Biochemist: A phenylalanine on a target loop sits amid the binder's aromatic side chains. What are these proteins?

Structural biologist: The target is an S1 RNA-binding domain-containing protein from Streptomycetaceae, and its partner is a 72-residue helical minibinder. All structures and binding effects here come from computation, not measurement.

Biochemist: The target sequence is: MIIAEMRSGQVTLSLKALQEDPLIRFADQAGRILNGPITKIVPFGVFVQLAPDIVGFLHLSELTDEPAETPDQLVDEGQLITVKVAEVDLQRHRVRLGAAGGADGS

The starting binder is: SARELLDAFREMVRELVNEVGSEALRRFGNRIISYFEALLNAGREAEVENEIGYAEDNFRAAYLKEKRKLAQ

A model of the two together, with the target as the first chain:
Amino acid sequence: MIIAEMRSGQVTLSLKALQEDPLIRFADQAGRILNGPITKIVPFGVFVQLAPDIVGFLHLSELTDEPAETPDQLVDEGQLITVKVAEVDLQRHRVRLGAAGGADGS
Amino acid sequence: SARELLDAFREMVRELVNEVGSEALRRFGNRIISYFEALLNAGREAEVENEIGYAEDNFRAAYLKEKRKLAQ
Repeated sequence: MIIAEMRSGQVTLSLKALQEDPLIRFADQAGRILNGPITKIVPFGVFVQLAPDIVGFLHLSELTDEPAETPDQLVDEGQLITVKVAEVDLQRHRVRLGAAGGADGS
Repeated sequence: SARELLDAFREMVRELVNEVGSEALRRFGNRIISYFEALLNAGREAEVENEIGYAEDNFRAAYLKEKRKLAQ
């Protein structure tokens, strides 16, 4: 029994809530290379859909070394992009992405 | 609130830009702030709340890069 029950007072332990957090289940993907569509372009990078309820963020610095360029000049919303899962931050509920390297054959 | 989050982001930008004195960092920060101001003016507060943490992380990374240039 992973869940300990306390019937008096109807206390529910938080372990079940942790197992239901889709980000916790996604944490084992850190270091993996995934492919997903860009869902939004912002001045500091792009958001990429990695799973139905998981969106990761790719910093502008992973797209270009030229700070004068904006991400919308480099990629389009809806475009499939290959990314690496660089960090899954459970505390902040964030997924940081990195470039997949030279494997992008275009 | 989304406004409170943006105000904190502004304060962080001011603090970090003043520390390193980088115009590139100032321009980057102002571009991000203008984006979030436009979202708030359009009533898109949930987007500010979802995105501003990523902007903070990215801005701090840019700040560290500028700071290393000064320490060279």

Structural biologist: That phenylalanine is target Phe44. Each trial substitutes binder residues in the parent, the best design so far.

Biochemist: First come Glu51 to Gln and Tyr54 to Phe. Glu51 salt-bridges target Lys40, and Tyr54 rests on target Phe44, Phe47, Phe57 and Arg94. What happens to binding?

Structural biologist: It is predicted to weaken. The salt bridge goes, as does binder Tyr35's hydrogen bond to Lys40, and Phe54 trades Phe47 for target Arg96. Either substitution could be responsible.

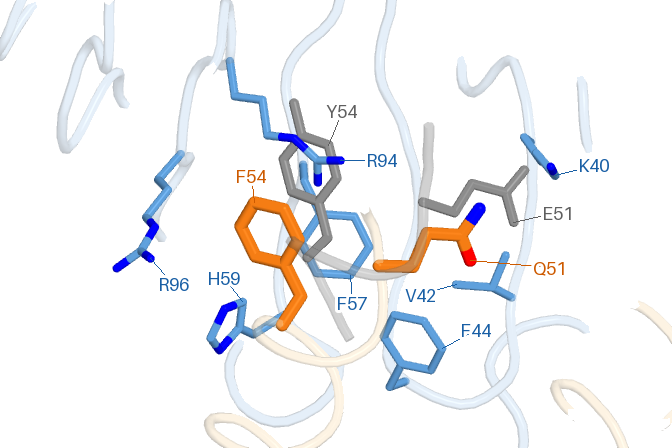
Glu51 to Gln and Tyr54 to Phe near target Lys40 and Phe44, with old side chains gray, new ones orange and target residues blue. Each close-up shows one of several predicted models, with close polar atoms joined by dashes; the text goes by what most predictions agree on, which may be fewer bonds.

Biochemist: Arg31, on the second helix, touches target Pro43 and hydrogen-bonds to the Pro67 backbone. Would Arg31 to Lys leave binding unaffected?

Structural biologist: Essentially, the predictions say. Lysine keeps Pro43 and bonds to the target's Glu69 backbone instead, apparently a fair exchange.

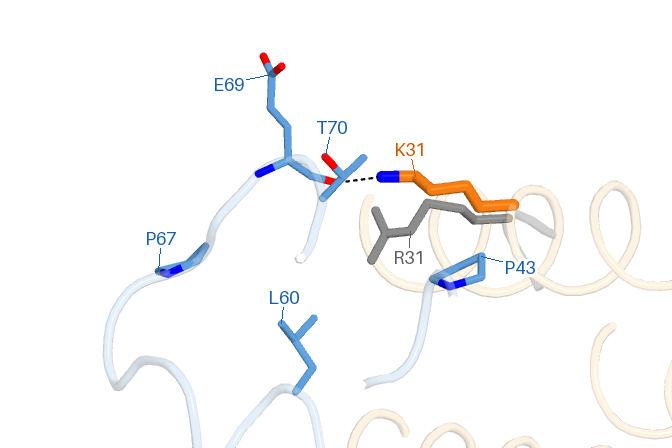
Arg31 to Lys near target Pro43, Pro67 and Glu69.

Biochemist: Asn58 hydrogen-bonds to target His59 and the Phe44 backbone. Is binding tighter or looser with Asn58 to Asp plus Tyr54 to Phe?

Structural biologist: Neither, as modelled, so the parent stays. Asp58 swaps the Phe44 bond for the target's Leu60 and Ser61 backbone, while Phe54 leaves Phe47 for His59. Gains and losses may cancel.

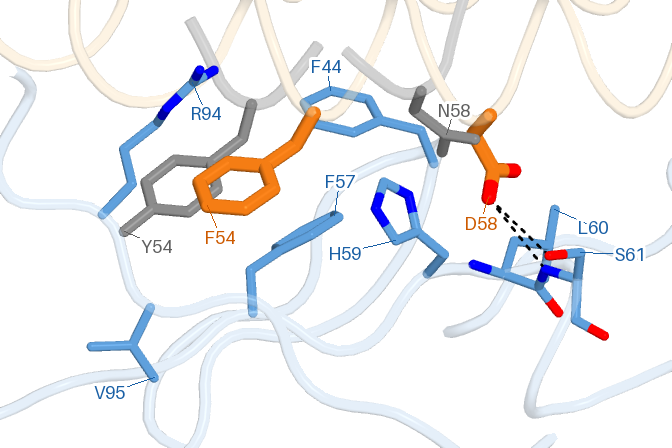
Tyr54 to Phe and Asn58 to Asp near target Phe44, His59 and Ser61.

Biochemist: Phe36 leans on target Phe44, and Asp57 pairs with target Arg94. Would you keep Phe36 to Ile with Asp57 to Gln?

Structural biologist: Drop them; predicted binding suffers. Ile36 makes no lasting contact and neutral Gln57 only grazes Arg94. Either loss could matter.

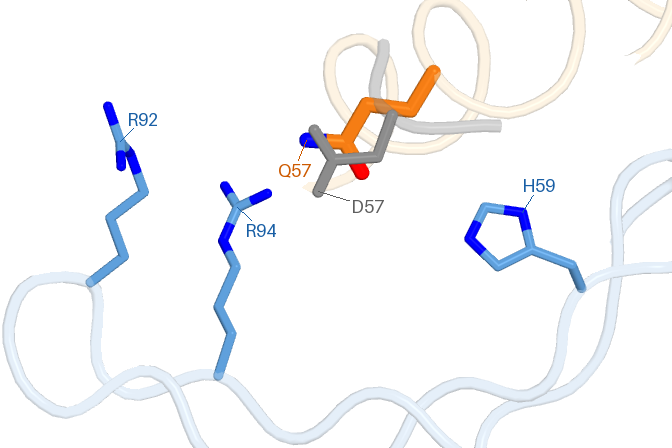
Asp57 to Gln near target Arg94.

Biochemist: Back to the third helix, where Tyr54 meets the target's phenylalanines and Asn58 its His59. Does Tyr54 to Trp with Asn58 to Gln improve binding?

Structural biologist: Yes, in the prediction, and this becomes the parent. Trp54 keeps tyrosine's partners and adds target Val95 and Arg96, while Gln58 retains the His59 hydrogen bond. The larger ring may cover the strands better, though this trial cannot separate the substitutions.

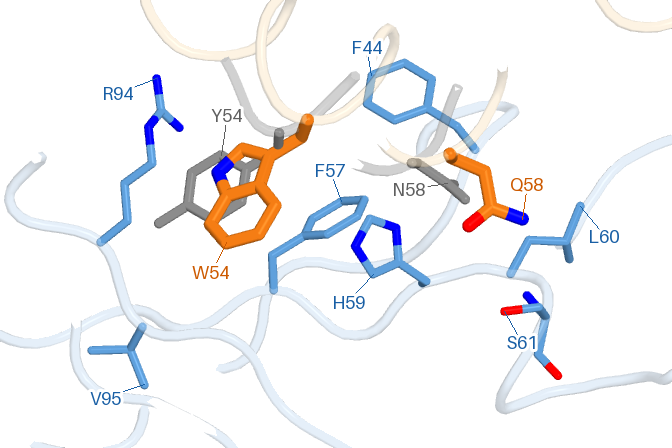
Tyr54 to Trp and Asn58 to Gln near target Phe44, His59 and Val95.

Biochemist: What does Trp54 to Tyr do, undoing that ring change while keeping Gln58?

Structural biologist: Computed binding weakens. The Val95 and Arg96 contacts vanish, suggesting that tryptophan's reach itself contributes.

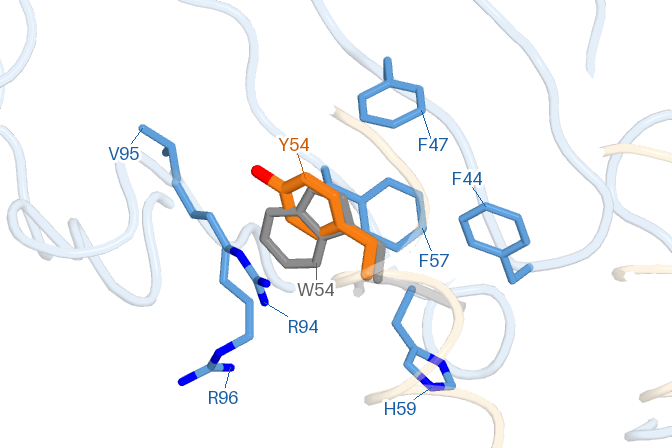
Trp54 to Tyr near target Val95 and Arg96.

Biochemist: Ala55 lies against target Phe44. Would Ala55 to Trp leave binding as it is?

Structural biologist: No, predicted binding drops sharply, and no reliable complex emerges. There is probably no room for so large a ring where the helix approaches the target loop.

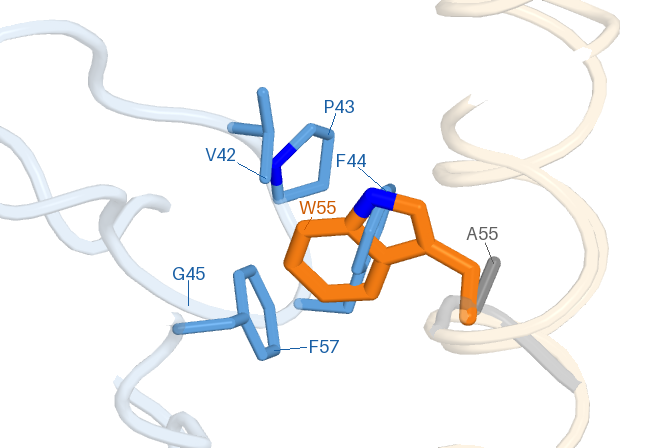
Ala55 to Trp, laid onto the parent's pose, near target Phe44 and Gly45.

Biochemist: Asn50 has no lasting target contact, and Gln58 bonds to His59. Does Asn50 to Gln with Gln58 to Pro bind more tightly or more loosely?

Structural biologist: More loosely, as modelled. Despite new contacts, including Gln50's backbone bond to target Arg94, the His59 bond and the Tyr35 bond to Lys40 disappear. Proline may distort the helix, but it is not tested alone.

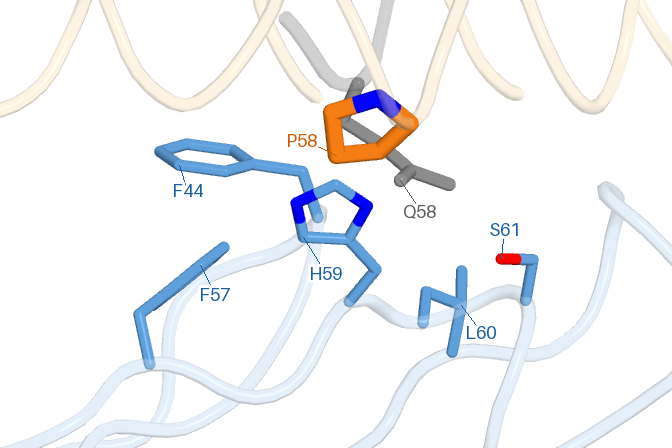
Gln58 to Pro near target Phe44 and His59.

Biochemist: Glu51 still pairs with target Lys40 and touches Phe47. Keep or drop Glu51 to Ser?

Structural biologist: Drop it; expected binding suffers badly. Serine touches only Phe44, and seems to lack both the charge and the length needed here.

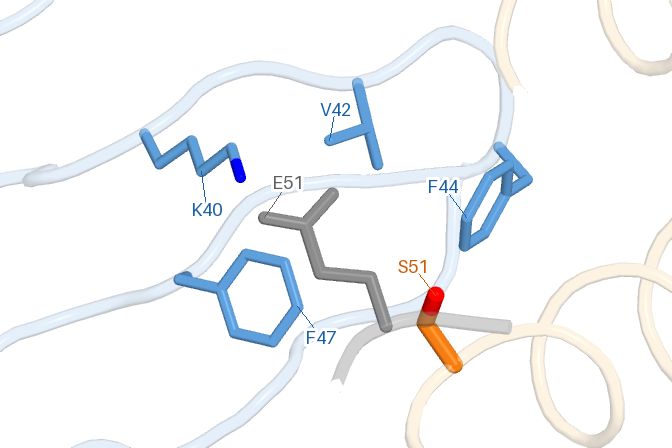
Glu51 to Ser near target Lys40 and Phe47.

Biochemist: Tyr35 bonds to target Lys40 and covers Val42, Pro43 and Phe44. Does Tyr35 to Val help?

Structural biologist: No, predicted binding is far worse, and the binder's placement becomes uncertain. Valine presumably can neither span that nonpolar patch nor hydrogen-bond to Lys40.

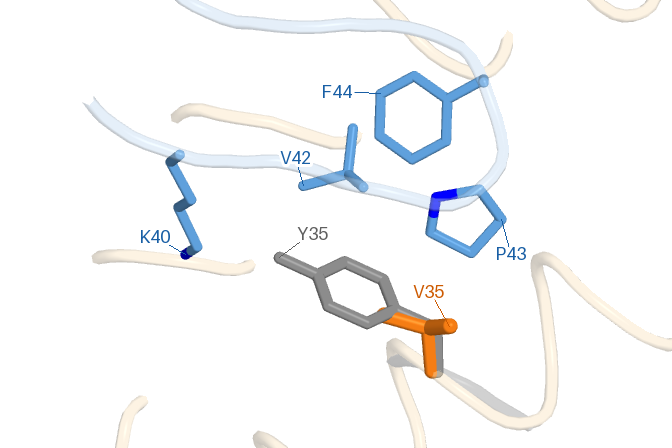
Tyr35 to Val, laid onto the parent's pose, near target Lys40 and Pro43.

Biochemist: Trp54 stretches from target Phe44 to Arg96. What follows from Trp54 to Phe?

Structural biologist: Weaker computed binding, even though Gln58 gains a hydrogen bond to target Ser61. Like tyrosine, phenylalanine misses Val95 and Arg96 in this parent, again pointing to ring size.

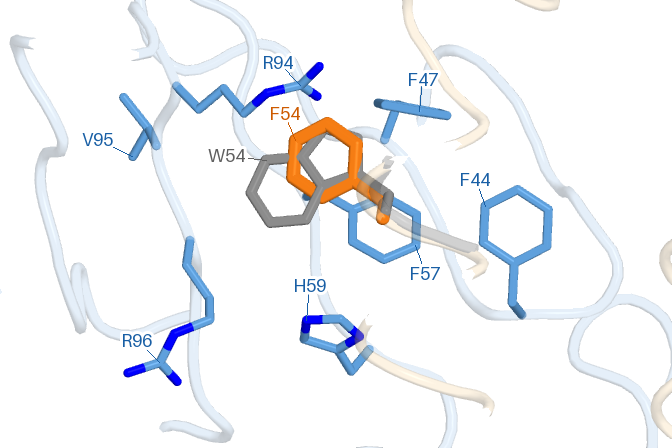
Trp54 to Phe near target Phe57, Val95 and Arg96.

Biochemist: Glu49 makes no persistent contact. Is binding indifferent to Glu49 to Arg?

Structural biologist: Essentially, by prediction, and the parent stands. Arginine also stays clear of the target, which probably makes the charge reversal harmless.

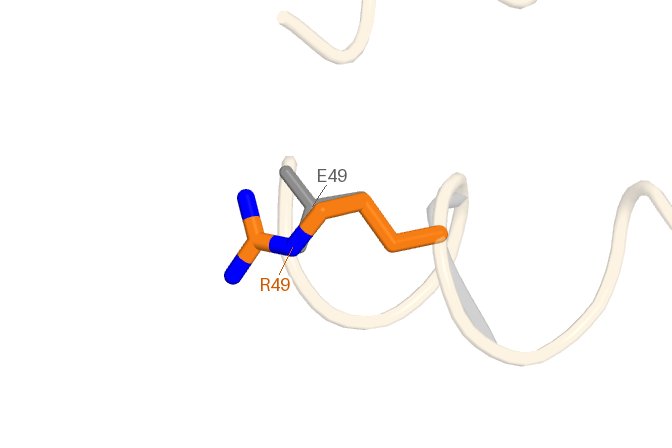
Glu49 to Arg, with no target residue near enough to draw.

Biochemist: Binder Glu47 also salt-bridges target Lys40, and Ala55 touches Phe44. Is Glu47 to Gln with Ala55 to Gly tighter or looser?

Structural biologist: Far looser, as modelled. Both new residues hardly reach those partners. Lost charge pairing, lost packing and glycine's poor helix propensity could each contribute.

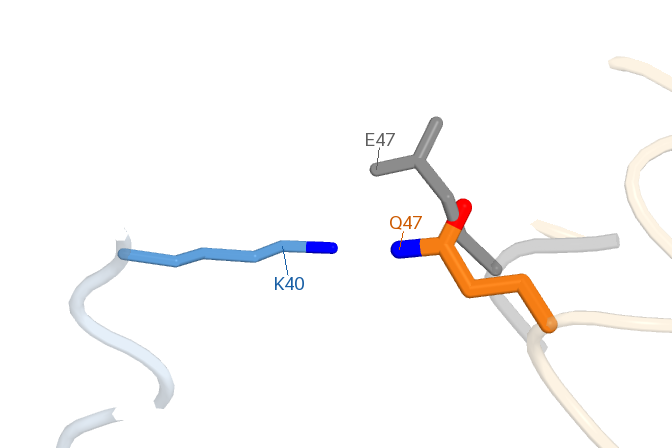
Glu47 to Gln near target Lys40.

Biochemist: Tyr35 to Phe removes only the hydroxyl that bonds to target Lys40. Would you keep it?

Structural biologist: No, predicted binding suffers. The ring still covers Val42, Pro43 and Phe44, so the missing hydrogen bond is the likely cost.

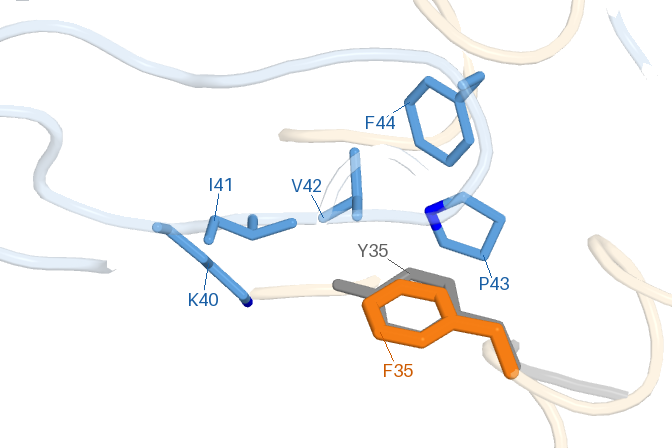
Tyr35 to Phe near target Lys40, Val42 and Pro43.

Biochemist: Glu51 lies against target Phe47 as well as pairing with Lys40. Does Glu51 to Phe improve binding?

Structural biologist: No, computed binding is much worse. The ring keeps Phe47, but the salt bridge goes and Trp54 slips off Val95. Every replacement tried here removes the negative charge, which looks like the common problem.

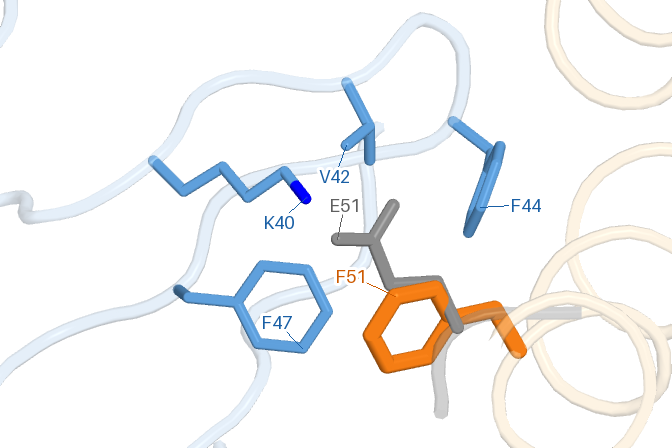
Glu51 to Phe near target Lys40 and Phe47.

Biochemist: Arg31 and Tyr35 both touch target Pro43. What do Arg31 to Leu and Tyr35 to Lys do together?

Structural biologist: Predicted binding weakens greatly, with no trustworthy arrangement of the chains. Replacing the ring with a positive charge near target Lys40 could explain it, though Leu31 may share the blame.

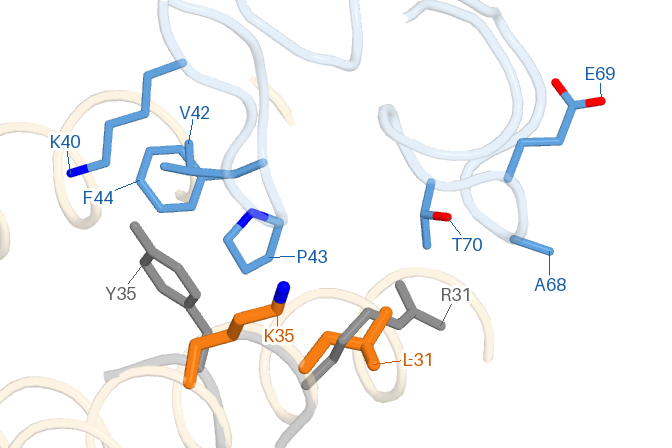
Arg31 to Leu and Tyr35 to Lys, laid onto the parent's pose, near target Lys40 and Pro43.

Biochemist: Binder Ala61 has no regular contact with the target. Would Ala61 to Ile leave binding unaffected?

Structural biologist: No, binding is expected to rise, and this becomes the parent. Ile61 only brushes target His59 and Ser61, but Glu51 now meets Phe44, Trp54 meets His59, and Gln58 bonds to the Leu60 backbone. The benefit may be indirect, through better seating of the helix.

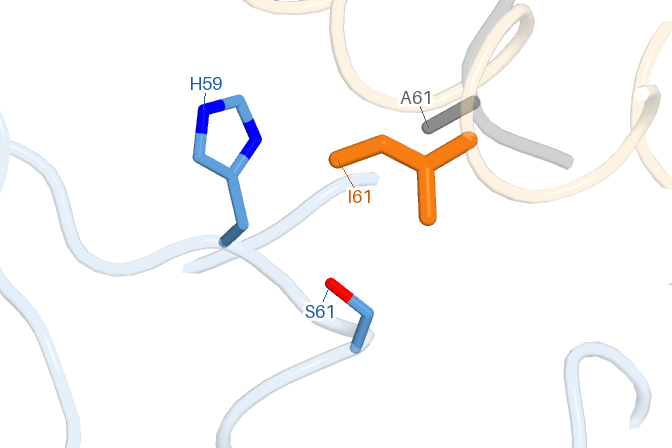
Ala61 to Ile near target His59 and Ser61.

Biochemist: Binder Arg44 sits near the like-charged target Lys40, to which Tyr35 bonds. Is Arg44 to Met with Tyr35 to Phe tighter or looser?

Structural biologist: Much looser in the prediction, with no dependable binding mode. Any relief of repulsion apparently fails to offset the lost hydroxyl, and Met44 may do harm of its own. Without contacts, the size of the drop is unexplained.

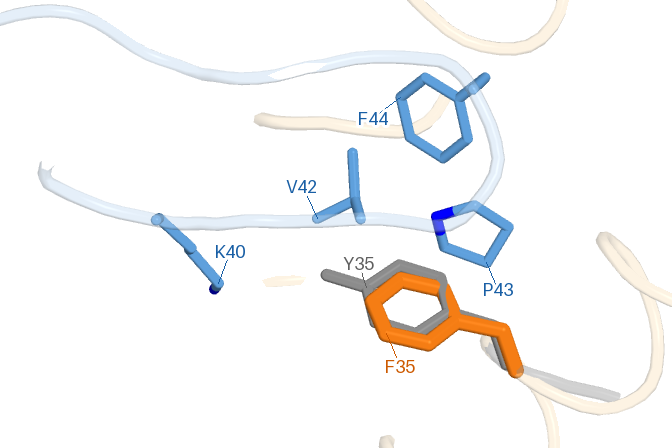
Tyr35 to Phe near target Lys40 and Phe44.

Biochemist: Asn50 stays clear of the target, and binder Lys65 just skims target Asp65. Keep or drop Asn50 to Tyr with Lys65 to Arg?

Structural biologist: Either way; predicted binding holds level, so the parent stays. Tyr50 meets target Phe47, while Arg65 touches Ser61, bonds to the Thr64 backbone and salt-bridges Asp65. Why these additions bring no gain is unclear.

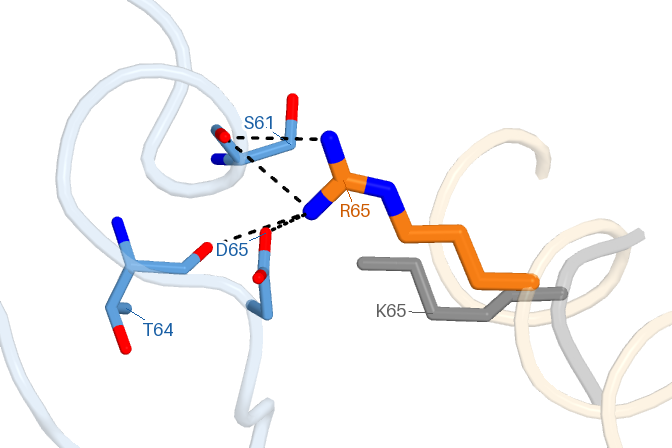
Lys65 to Arg near target Ser61, Thr64 and Asp65.

Biochemist: Which design is best overall?

Structural biologist: The one carrying Tyr54 to Trp, Asn58 to Gln and Ala61 to Ile. It is predicted to bind far better than the start, with a confidently modelled interface: SARELLDAFREMVRELVNEVGSEALRRFGNRIISYFEALLNAGREAEVENEIGWAEDQFRIAYLKEKRKLAQ

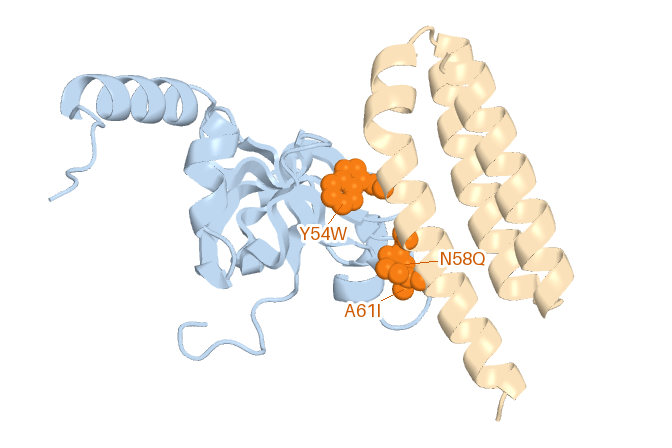
The final complex, with the target pale blue, the binder pale orange and side chains differing from the start as orange spheres.

Biochemist: So what does this target want?

Structural biologist: The predictions favor enclosing target Phe44 with nonpolar side chains, including binder Phe28, Ile32, Phe36 and a small Ala55. They favor tryptophan at 54 to span the target's strands, and tyrosine at 35 for both ring and hydroxyl. Target Lys40 is best met by Glu51, and probably Glu47, while Asp57 pairs with Arg94, although those last two are never changed alone. Near target His59 and Ser61, a hydrogen-bonding residue at 58 and isoleucine at 61 fit well.

Binder position 31 tolerates lysine, and 49 a charge reversal. The predictions argue against bulk at 55, smaller rings at 54, neutralizing Glu51 or replacing Tyr35, and probably against proline or glycine within the third helix.